# Designing an antibody Fv against Tetrahymena thermophila glutathione transferase

The target, glutathione transferase from Tetrahymena thermophila (its residues carry no prefix): MDSSNTTNQIGKKQTQESKELIIGYLENASRGQTVRYILDLVGFPYTEHKYTSTSTEWEKKKFELGLDFPNLPYLIYGDFSISESQNIVNYLIELTNQQYLYGEGKEKYRVDNIRFVCDDLFSQVYQASKQTEEGNNMLNSQVIPKIQQLQKALGNKPQFFEKLTIADIYAYAALKNFRIGCSKAYTEFASTFDPFLKRLEEILSKKNQFKNK

The starting Fv (heavy chain H: and light chain L:, each numbered sequentially): VH: DVQLQESGPSLVKPSQTLSLTCSVTGDSSYLPGWSWIRKFPGNRLEYMGYVRYSGSAKYNPSLKSRISITRDTSKNQYYLDLNSVTTEDTATYYCANQLLDYWGQGTLVTVSA VL: DIVLTQSPATLSVTPGNSVSLSCRASQSINLHLHWYQQKSHESPRLLIKYALARLSGIPSRFRGRGRGTRFRLSINSVETEDFGMYFCQQSQEEIFTFGGGTKLEIK

The predicted pose of the binder on its target:
Amino acid sequence: MDSSNTTNQIGKKQTQESKELIIGYLENASRGQTVRYILDLVGFPYTEHKYTSTSTEWEKKKFELGLDFPNLPYLIYGDFSISESQNIVNYLIELTNQQYLYGEGKEKYRVDNIRFVCDDLFSQVYQASKQTEEGNNMLNSQVIPKIQQLQKALGNKPQFFEKLTIADIYAYAALKNFRIGCSKAYTEFASTFDPFLKRLEEILSKKNQFKNK
Amino acid sequence: DVQLQESGPSLVKPSQTLSLTCSVTGDSSYLPGWSWIRKFPGNRLEYMGYVRYSGSAKYNPSLKSRISITRDTSKNQYYLDLNSVTTEDTATYYCANQLLDYWGQGTLVTVSA
Amino acid sequence: DIVLTQSPATLSVTPGNSVSLSCRASQSINLHLHWYQQKSHESPRLLIKYALARLSGIPSRFRGRGRGTRFRLSINSVETEDFGMYFCQQSQEEIFTFGGGTKLEIK
Repeated sequence: MDSSNTTNQIGKKQTQESKELIIGYLENASRGQTVRYILDLVGFPYTEHKYTSTSTEWEKKKFELGLDFPNLPYLIYGDFSISESQNIVNYLIELTNQQYLYGEGKEKYRVDNIRFVCDDLFSQVYQASKQTEEGNNMLNSQVIPKIQQLQKALGNKPQFFEKLTIADIYAYAALKNFRIGCSKAYTEFASTFDPFLKRLEEILSKKNQFKNK
Repeated sequence: DVQLQESGPSLVKPSQTLSLTCSVTGDSSYLPGWSWIRKFPGNRLEYMGYVRYSGSAKYNPSLKSRISITRDTSKNQYYLDLNSVTTEDTATYYCANQLLDYWGQGTLVTVSA
Repeated sequence: DIVLTQSPATLSVTPGNSVSLSCRASQSINLHLHWYQQKSHESPRLLIKYALARLSGIPSRFRGRGRGTRFRLSINSVETEDFGMYFCQQSQEEIFTFGGGTKLEIK
């Protein structure tokens, strides 16, 4: 690793490919992945700063990035910086003029209902994935009932509402984590959610050319 | 995947209304809206406007009140009406999704007496 | 109105050589600039979104760059399939505008 350019200053000289949007996130964390899925959907160019739970890199950089509220995920765009995944998602939608993703009229509140349920599921699925008595209780008392409610809301539709919304992106992230972390429980829902997940994956892959950097 | 096809007359007389249809096939339910664009002789492109699935539309001010873009969601069809045409409206007309990722083949419309 | 000025109007090149096409905006549009290719008797094809982001399936010899008012599309080692018209388009406003185009032709 070349240490000759070790300054902490994130400026145009430090940005390697003239890209000015930087997303920092914890690898495999649901909220960081949700931000990435929005970026893939809208097609805006970005550079990734991945952090792992086994590295001290985040703790070393946390207070050096100019964030008012340091946390993962974060967004840096020129001299503008923010954290909190839902805040970042809203900014990206506004930046790219894709406000239709919120839903229209009263449907916006139904979209947000799913968005917030799925955001809660991010941590609940993680806890339920642990092989402990507490994890099993979380799975049965909180996770499964919410997954059943999502199953009913989706039905046999390709997406939750007439057009694609952020509810679909949040559900995509939550359900992928449920499939991985609670794979046995997921099998009871696979006929409903496998087509949904596959379709979203195809949509997202069509839009992202700056992926995986 | 998503396919778009323009249809309508290839010849329209001055002062008449030019009416075109965009038929969309494939899975288009993740796309928020649909646009019309035209290409004049000499390769100049003009964005005409869009309609969203909700029926909300917005138009290029250069077309003033001559333009209407509408939809029929049950047929997955999107319509362009351009009133009071002149020979200056001779162009190849394209439909596309609102963000211009997917385009139809285009249809040449000649406005001539 | 945001006016996009493309230059040159025509660019003649021998296959294998590299070229750069320019698009200039009358006011800052940040990164809200997109590039299209249109070959004879075909519809426009989106190559680059937001000045920099190459779409899936577009060859890596196409590269976009720029921000604000000055944008470029580079084609390294032009191939015979690349000849045709190239347009830039802005999305800073909901009613898009296009540049006048650059014709890339064989020398």

All structures and binding outcomes here were predicted computationally, and none was measured in an experiment.

Trial 1. Under the H:S28M + H:S29R + L:L52E variant, interaction with the target was predicted to be strongly disfavoured. In the starting design, H:S29 in CDR-H1 hydrogen-bonded to R199 and, through its backbone, to Q159. H:S28 grazed K163, and L:L52 in CDR-L2 rested on P45. The variant could not be placed reliably. An arginine beside R199 may have been repelled, and glutamate is a poor partner for a proline ring, but neither effect was tested alone.

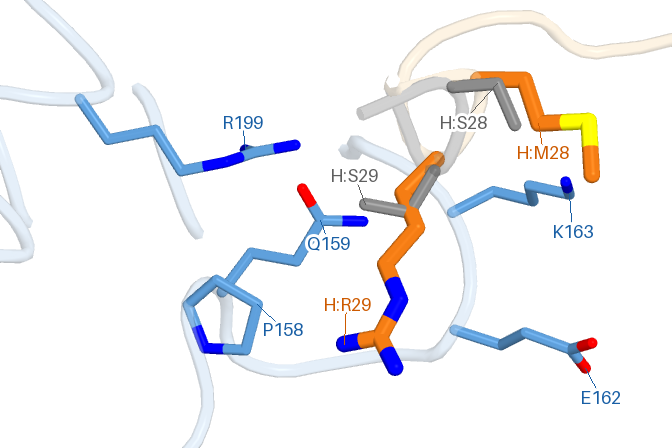
H:S29R and H:S28M near target Q159, K163 and R199, with old side chains in gray, new ones in orange and target residues in blue. Throughout, dashed lines are the polar contacts of just the one model drawn; the text follows the consensus of the predictions, so the two can differ.

Trial 2. L:L31D + L:Y50N seemed, in the prediction, to hurt binding badly. L:L31 in CDR-L1 had lain against F44, while the CDR-L2 ring of L:Y50 covered G43, F44, P45 and T96. No dependable pose emerged for the variant. Small polar side chains probably could not cover this largely nonpolar loop, and the starting design remained the current lead.

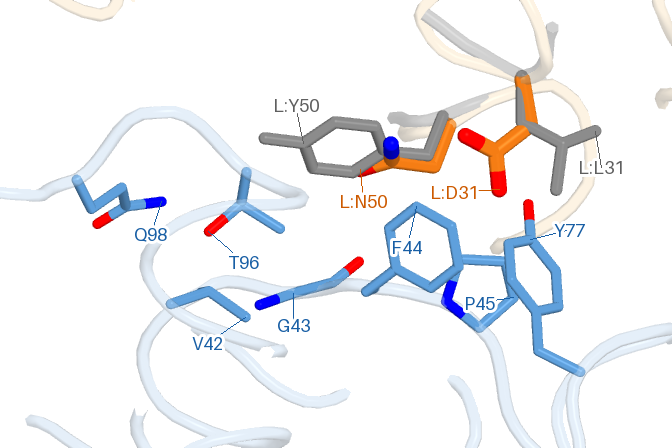
L:Y50N and L:L31D, laid onto the earlier design's pose, near target G43, F44, P45 and T96.

Trial 3. Introduced into the current lead, H:D101E + L:L55R produced a predicted gain in binding. The longer acid in CDR-H3 preserved the salt bridge to K207. In CDR-L2, L:L55 had offered only a backbone hydrogen bond to Q209, whereas L:R55 both hydrogen-bonded to Q209 and lay along Q209 and F210. That extra packing may have helped, though the edits were not separated. Both were carried forward.

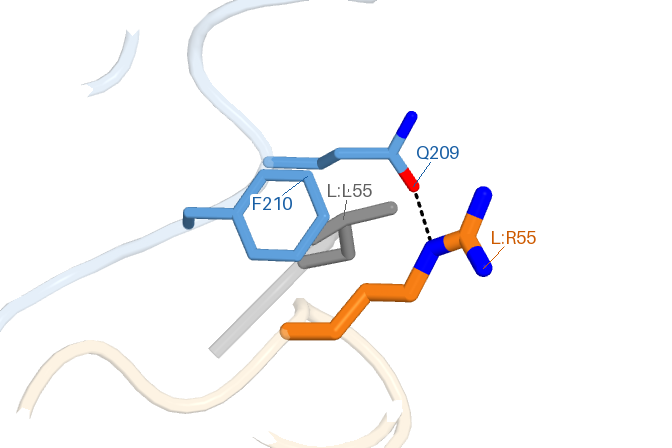
L:L55R beside target Q209 and F210.

Trial 4. With H:Y30S + L:L31W + L:K49S, the modelled interaction was heavily disfavoured. H:Y30 had spanned L164 and the helical residues I203 and K207, but serine reached only L164. The framework serine at L:49 gave up the lysine's packing on F210. L:W31 kept F44, added L95, and both packed against and hydrogen-bonded to Y77.

The Fv also shifted. H:L99 met Q98, and L:Y50 hydrogen-bonded to Q98 and the T96 backbone but left P45. L:N30 lost its bond to Y77, and L:R67 came off K19. The new contacts apparently did not make up for the old ones.

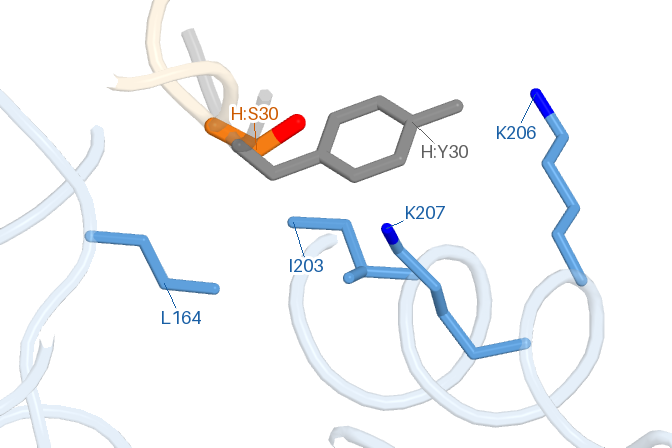
H:Y30S near target L164, I203 and K207.

Trial 5. H:Y30F + H:L31G appeared very damaging to predicted binding. H:Y30 had been seated on L164, I203 and K207, while H:L31 only skimmed K163 and K207. The variant had no trustworthy pose, and the old contacts do not readily explain so large a loss. Glycine may have loosened CDR-H1, or the tyrosine hydroxyl may have mattered.

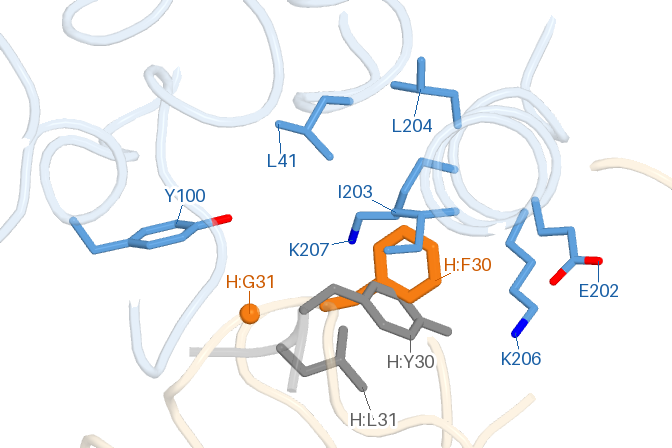
H:Y30F and H:L31G, laid onto the earlier design's pose, near target I203, K206 and K207.

Trial 6. Adding H:S28G + H:Y30W + H:R52H + L:R54S produced a large loss in computed binding. Besides the packing of H:Y30, the edits involved a backbone-to-backbone hydrogen bond from L:R54 to K211 and glancing contacts of H:S28 with K163 and of H:R52, in CDR-H2, with E104. With the variant's placement uncertain, no single edit could be blamed, although this was another glycine in CDR-H1.

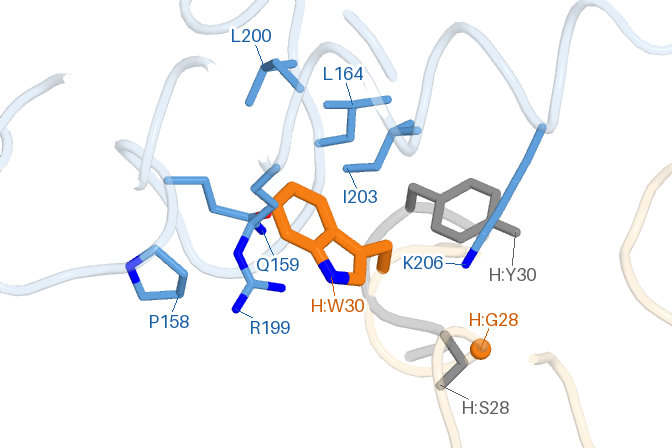
H:Y30W and H:S28G near target Q159, L164, R199 and I203.

Trial 7. Under H:Y53T + L:N30L + L:H32Q + L:R55L, binding was expected to be far weaker. H:Y53 had lain across E162 and K163, L:N30 had hydrogen-bonded to Y77, L:H32 had brushed L95, and L:R55 had engaged Q209 and F210. The variant found no convincing pose. Threonine lacks the ring's reach and a leucine side chain cannot hydrogen-bond, so several supports may have gone at once.

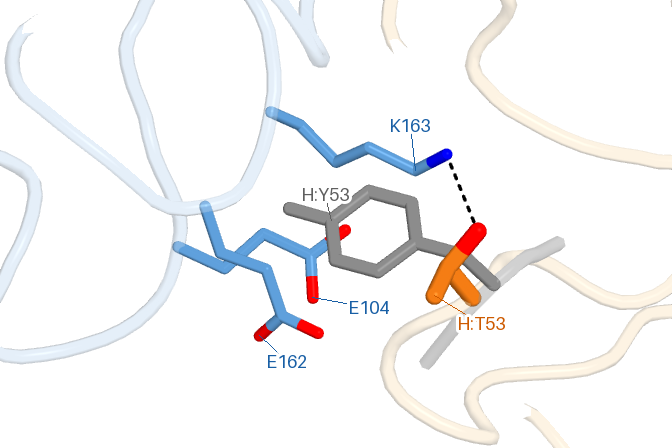
H:Y53T near target E162 and K163.

Trial 8. H:Y30W + L:S56N seemed to matter little for predicted binding. Tryptophan kept the tyrosine's contacts with L164, I203 and K207 and extended to K206. L:S56 had packed on Q209 and bonded to it backbone to backbone, whereas asparagine hardly reached it. A gain and a loss may have cancelled, or both may have been minor. H:W30 thus looked tolerable, which made it a less likely cause of the loss in trial 6. The current lead was unchanged.

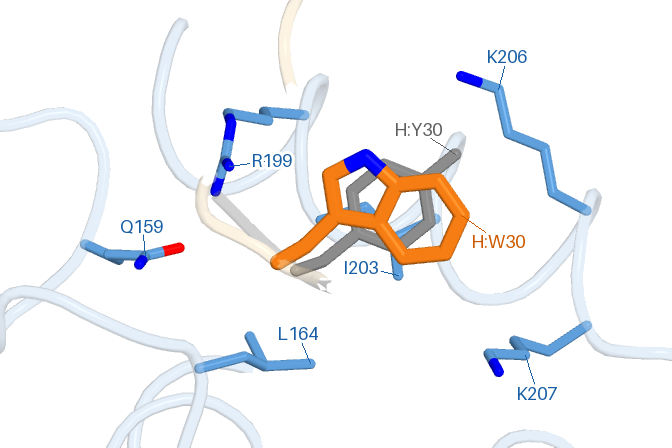
H:Y30W near target L164, I203, K206 and K207.

Trial 9. Introduced together, L:N30D + L:R54S + L:R55E improved predicted binding. L:D30 kept the hydrogen bond to Y77, on a target strand, and now packed against it too, while framework L:R67 gained its own bond to Y77. Yet L:S54 lost the backbone bond to K211 and L:E55 lost the arginine's hold on Q209 and F210, leaving both just skirting Q209.

The contacts therefore explained the result only partly. Each edit made the light chain more negative, which may have suited a surface bearing K19, K207 and K211. This variant became the current lead.

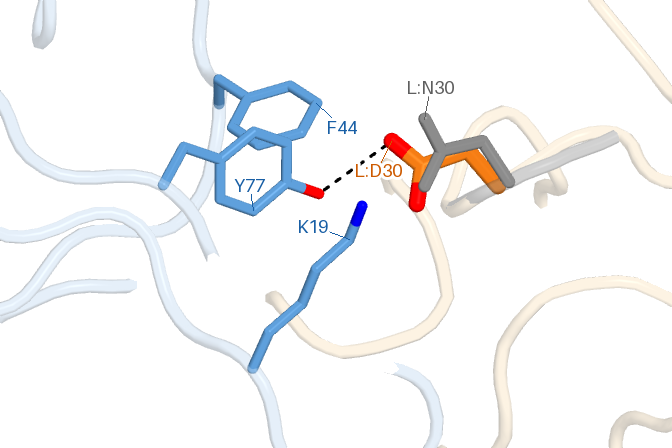
L:N30D near target K19, F44 and Y77.

Trial 10. For H:R52H + H:S54N + L:D30S, interaction was predicted to be sharply disfavoured. The heavy-chain contacts hardly changed: H:H52 grazed Y100 and E104 as arginine had, and H:N54 retained the hydrogen bond to E104. L:S30 still bonded to Y77 but no longer packed on it, and the bond from L:R67 to Y77 disappeared. Aspartate may have been positioning that arginine. Removing the positive charge near E104 could also have contributed, since H:R52H featured in the heavy loss of trial 6 as well.

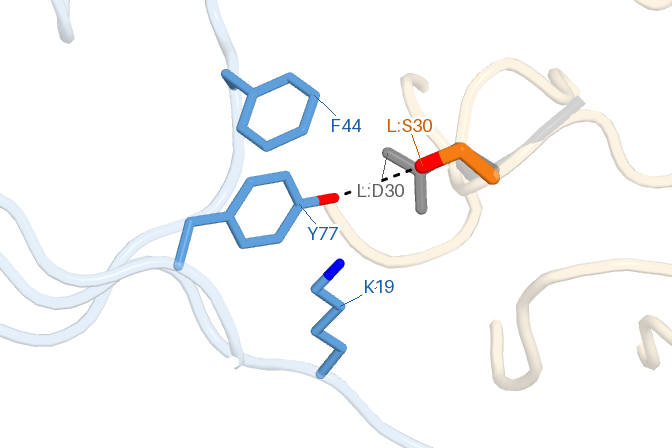
L:D30S near target K19, F44 and Y77.

Trial 11. H:E101D + L:Y50W + L:A53L + L:S54Y seemed to help binding in the model. L:W50 stayed on F44, P45 and T96 and added hydrogen bonds to the backbone of V42 and G43. L:A53 had packed only on F210, but leucine reached F44, P45, F210, K211 and N212, bridging two target loops. L:Y54 restored the backbone bond to K211, and H:D101 kept the K207 salt bridge.

Elsewhere, L:L31 settled against P45, L:L46 against F210 and H:L99 against Q98. Fuller burial of nonpolar surface is a plausible reason for the gain, though no edit was isolated. All four were carried forward.

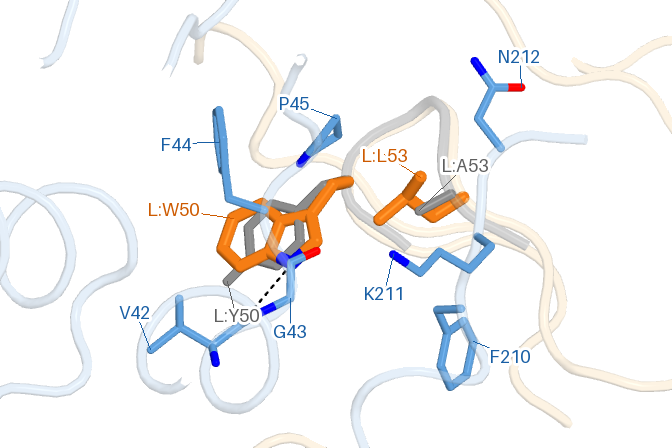
L:Y50W and L:A53L near target V42, G43, F44, P45, F210, K211 and N212.

Trial 12. Placed in the current lead, H:Y53H + H:S56A + L:L52T produced essentially no net change in predicted binding. Histidine preserved the packing on E162 and K163 and added a hydrogen bond to E162, suggesting that a smaller ring could serve here. H:A56 lost a marginal contact with E104. L:T52 grazed P45 and N212, where leucine had grazed only N212. None of these edits was retained.

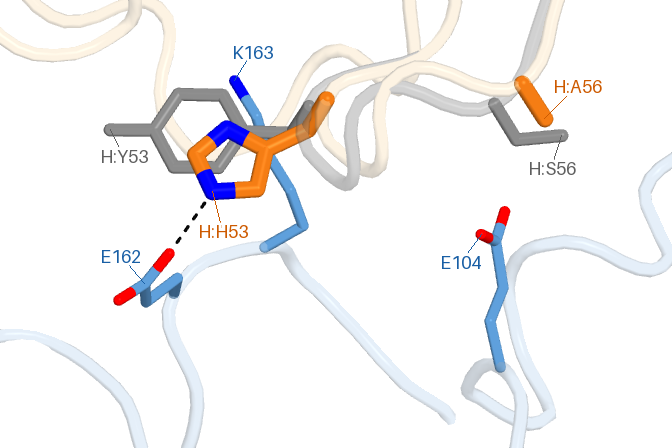
H:Y53H and H:S56A near target E104, E162 and K163.

Trial 13. Under H:P32W + H:D101E, the computed interaction was favoured. H:P32 in CDR-H1 had packed only on Y100. Tryptophan kept that contact, reached K163 and hydrogen-bonded to the L164 backbone, a combination suited to a broad ring with an NH donor. H:E101 maintained the K207 salt bridge, while H:L99 left Q98. Since either acid made that bridge, tryptophan was the likelier contributor, although it was not tested alone. Both edits entered the current lead.

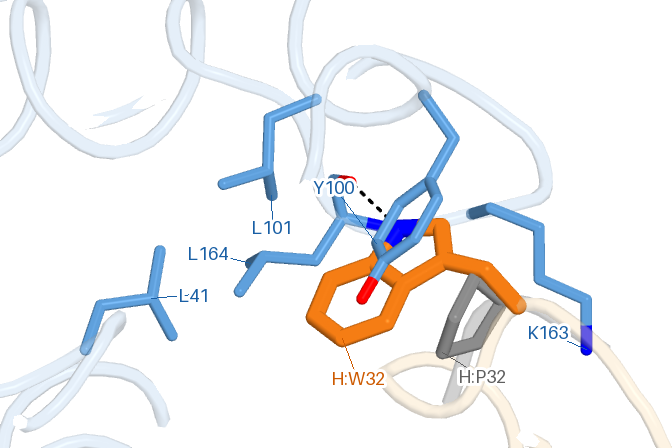
H:P32W near target Y100, K163 and L164.

Trial 14. H:Y53R + L:L52T seemed to hurt predicted binding. Arginine kept the packing on E162 and K163 and even formed a salt bridge with E162. L:L52 now rested on P45, and threonine reduced this to light touches on P45, K211 and N212. The lost packing may have mattered, or a flexible cation beside K163 may have served less well than a ring. The milder outcome of trial 12, which shared L:L52T, hinted at the latter, but the backgrounds differed.

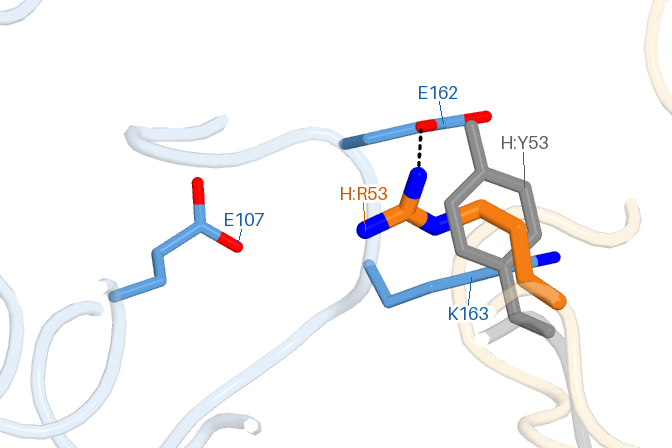
H:Y53R near target E162 and K163.

The best design came from trial 13. It had a confidently modelled interface and was predicted to bind far better than the start, from which it differed by H:P32W + H:D101E + L:N30D + L:Y50W + L:A53L + L:R54Y + L:L55E.

Its sequence was: VH: DVQLQESGPSLVKPSQTLSLTCSVTGDSSYLWGWSWIRKFPGNRLEYMGYVRYSGSAKYNPSLKSRISITRDTSKNQYYLDLNSVTTEDTATYYCANQLLEYWGQGTLVTVSA VL: DIVLTQSPATLSVTPGNSVSLSCRASQSIDLHLHWYQQKSHESPRLLIKWALLYESGIPSRFRGRGRGTRFRLSINSVETEDFGMYFCQQSQEEIFTFGGGTKLEIK

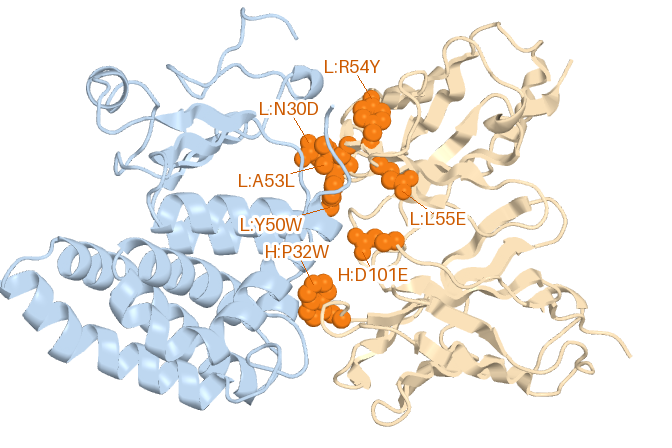
The whole final complex, with the target in pale blue, the binder in pale orange and side chains that differ from the start as orange spheres.

On the light chain, the predictions favoured nonpolar cover for F44, P45 and F210: a large aromatic at L:50, best seen with tryptophan, and leucines at L:31, L:52 and L:53. Aspartate at L:30 and arginine at L:67 engaged Y77, while the backbone of L:54 and L:56 bonded to K211 and Q209.

On the heavy chain, they favoured tyrosine or tryptophan at H:30 over L164 and I203, tryptophan at H:32 between Y100 and K163, and tyrosine or histidine at H:53 against E162 and K163. Polar partners completed the interface, with either acid at H:101 for K207, H:D27 and H:S29 for R199, and H:R52 and H:S54 for E104.

The predictions went against variants that put small polar residues in place of the packing aromatics, glycine in CDR-H1, arginine at H:29 or H:53, histidine at H:52, or serine or leucine at L:30. Each of these came with other edits, so the individual warnings remain inferences.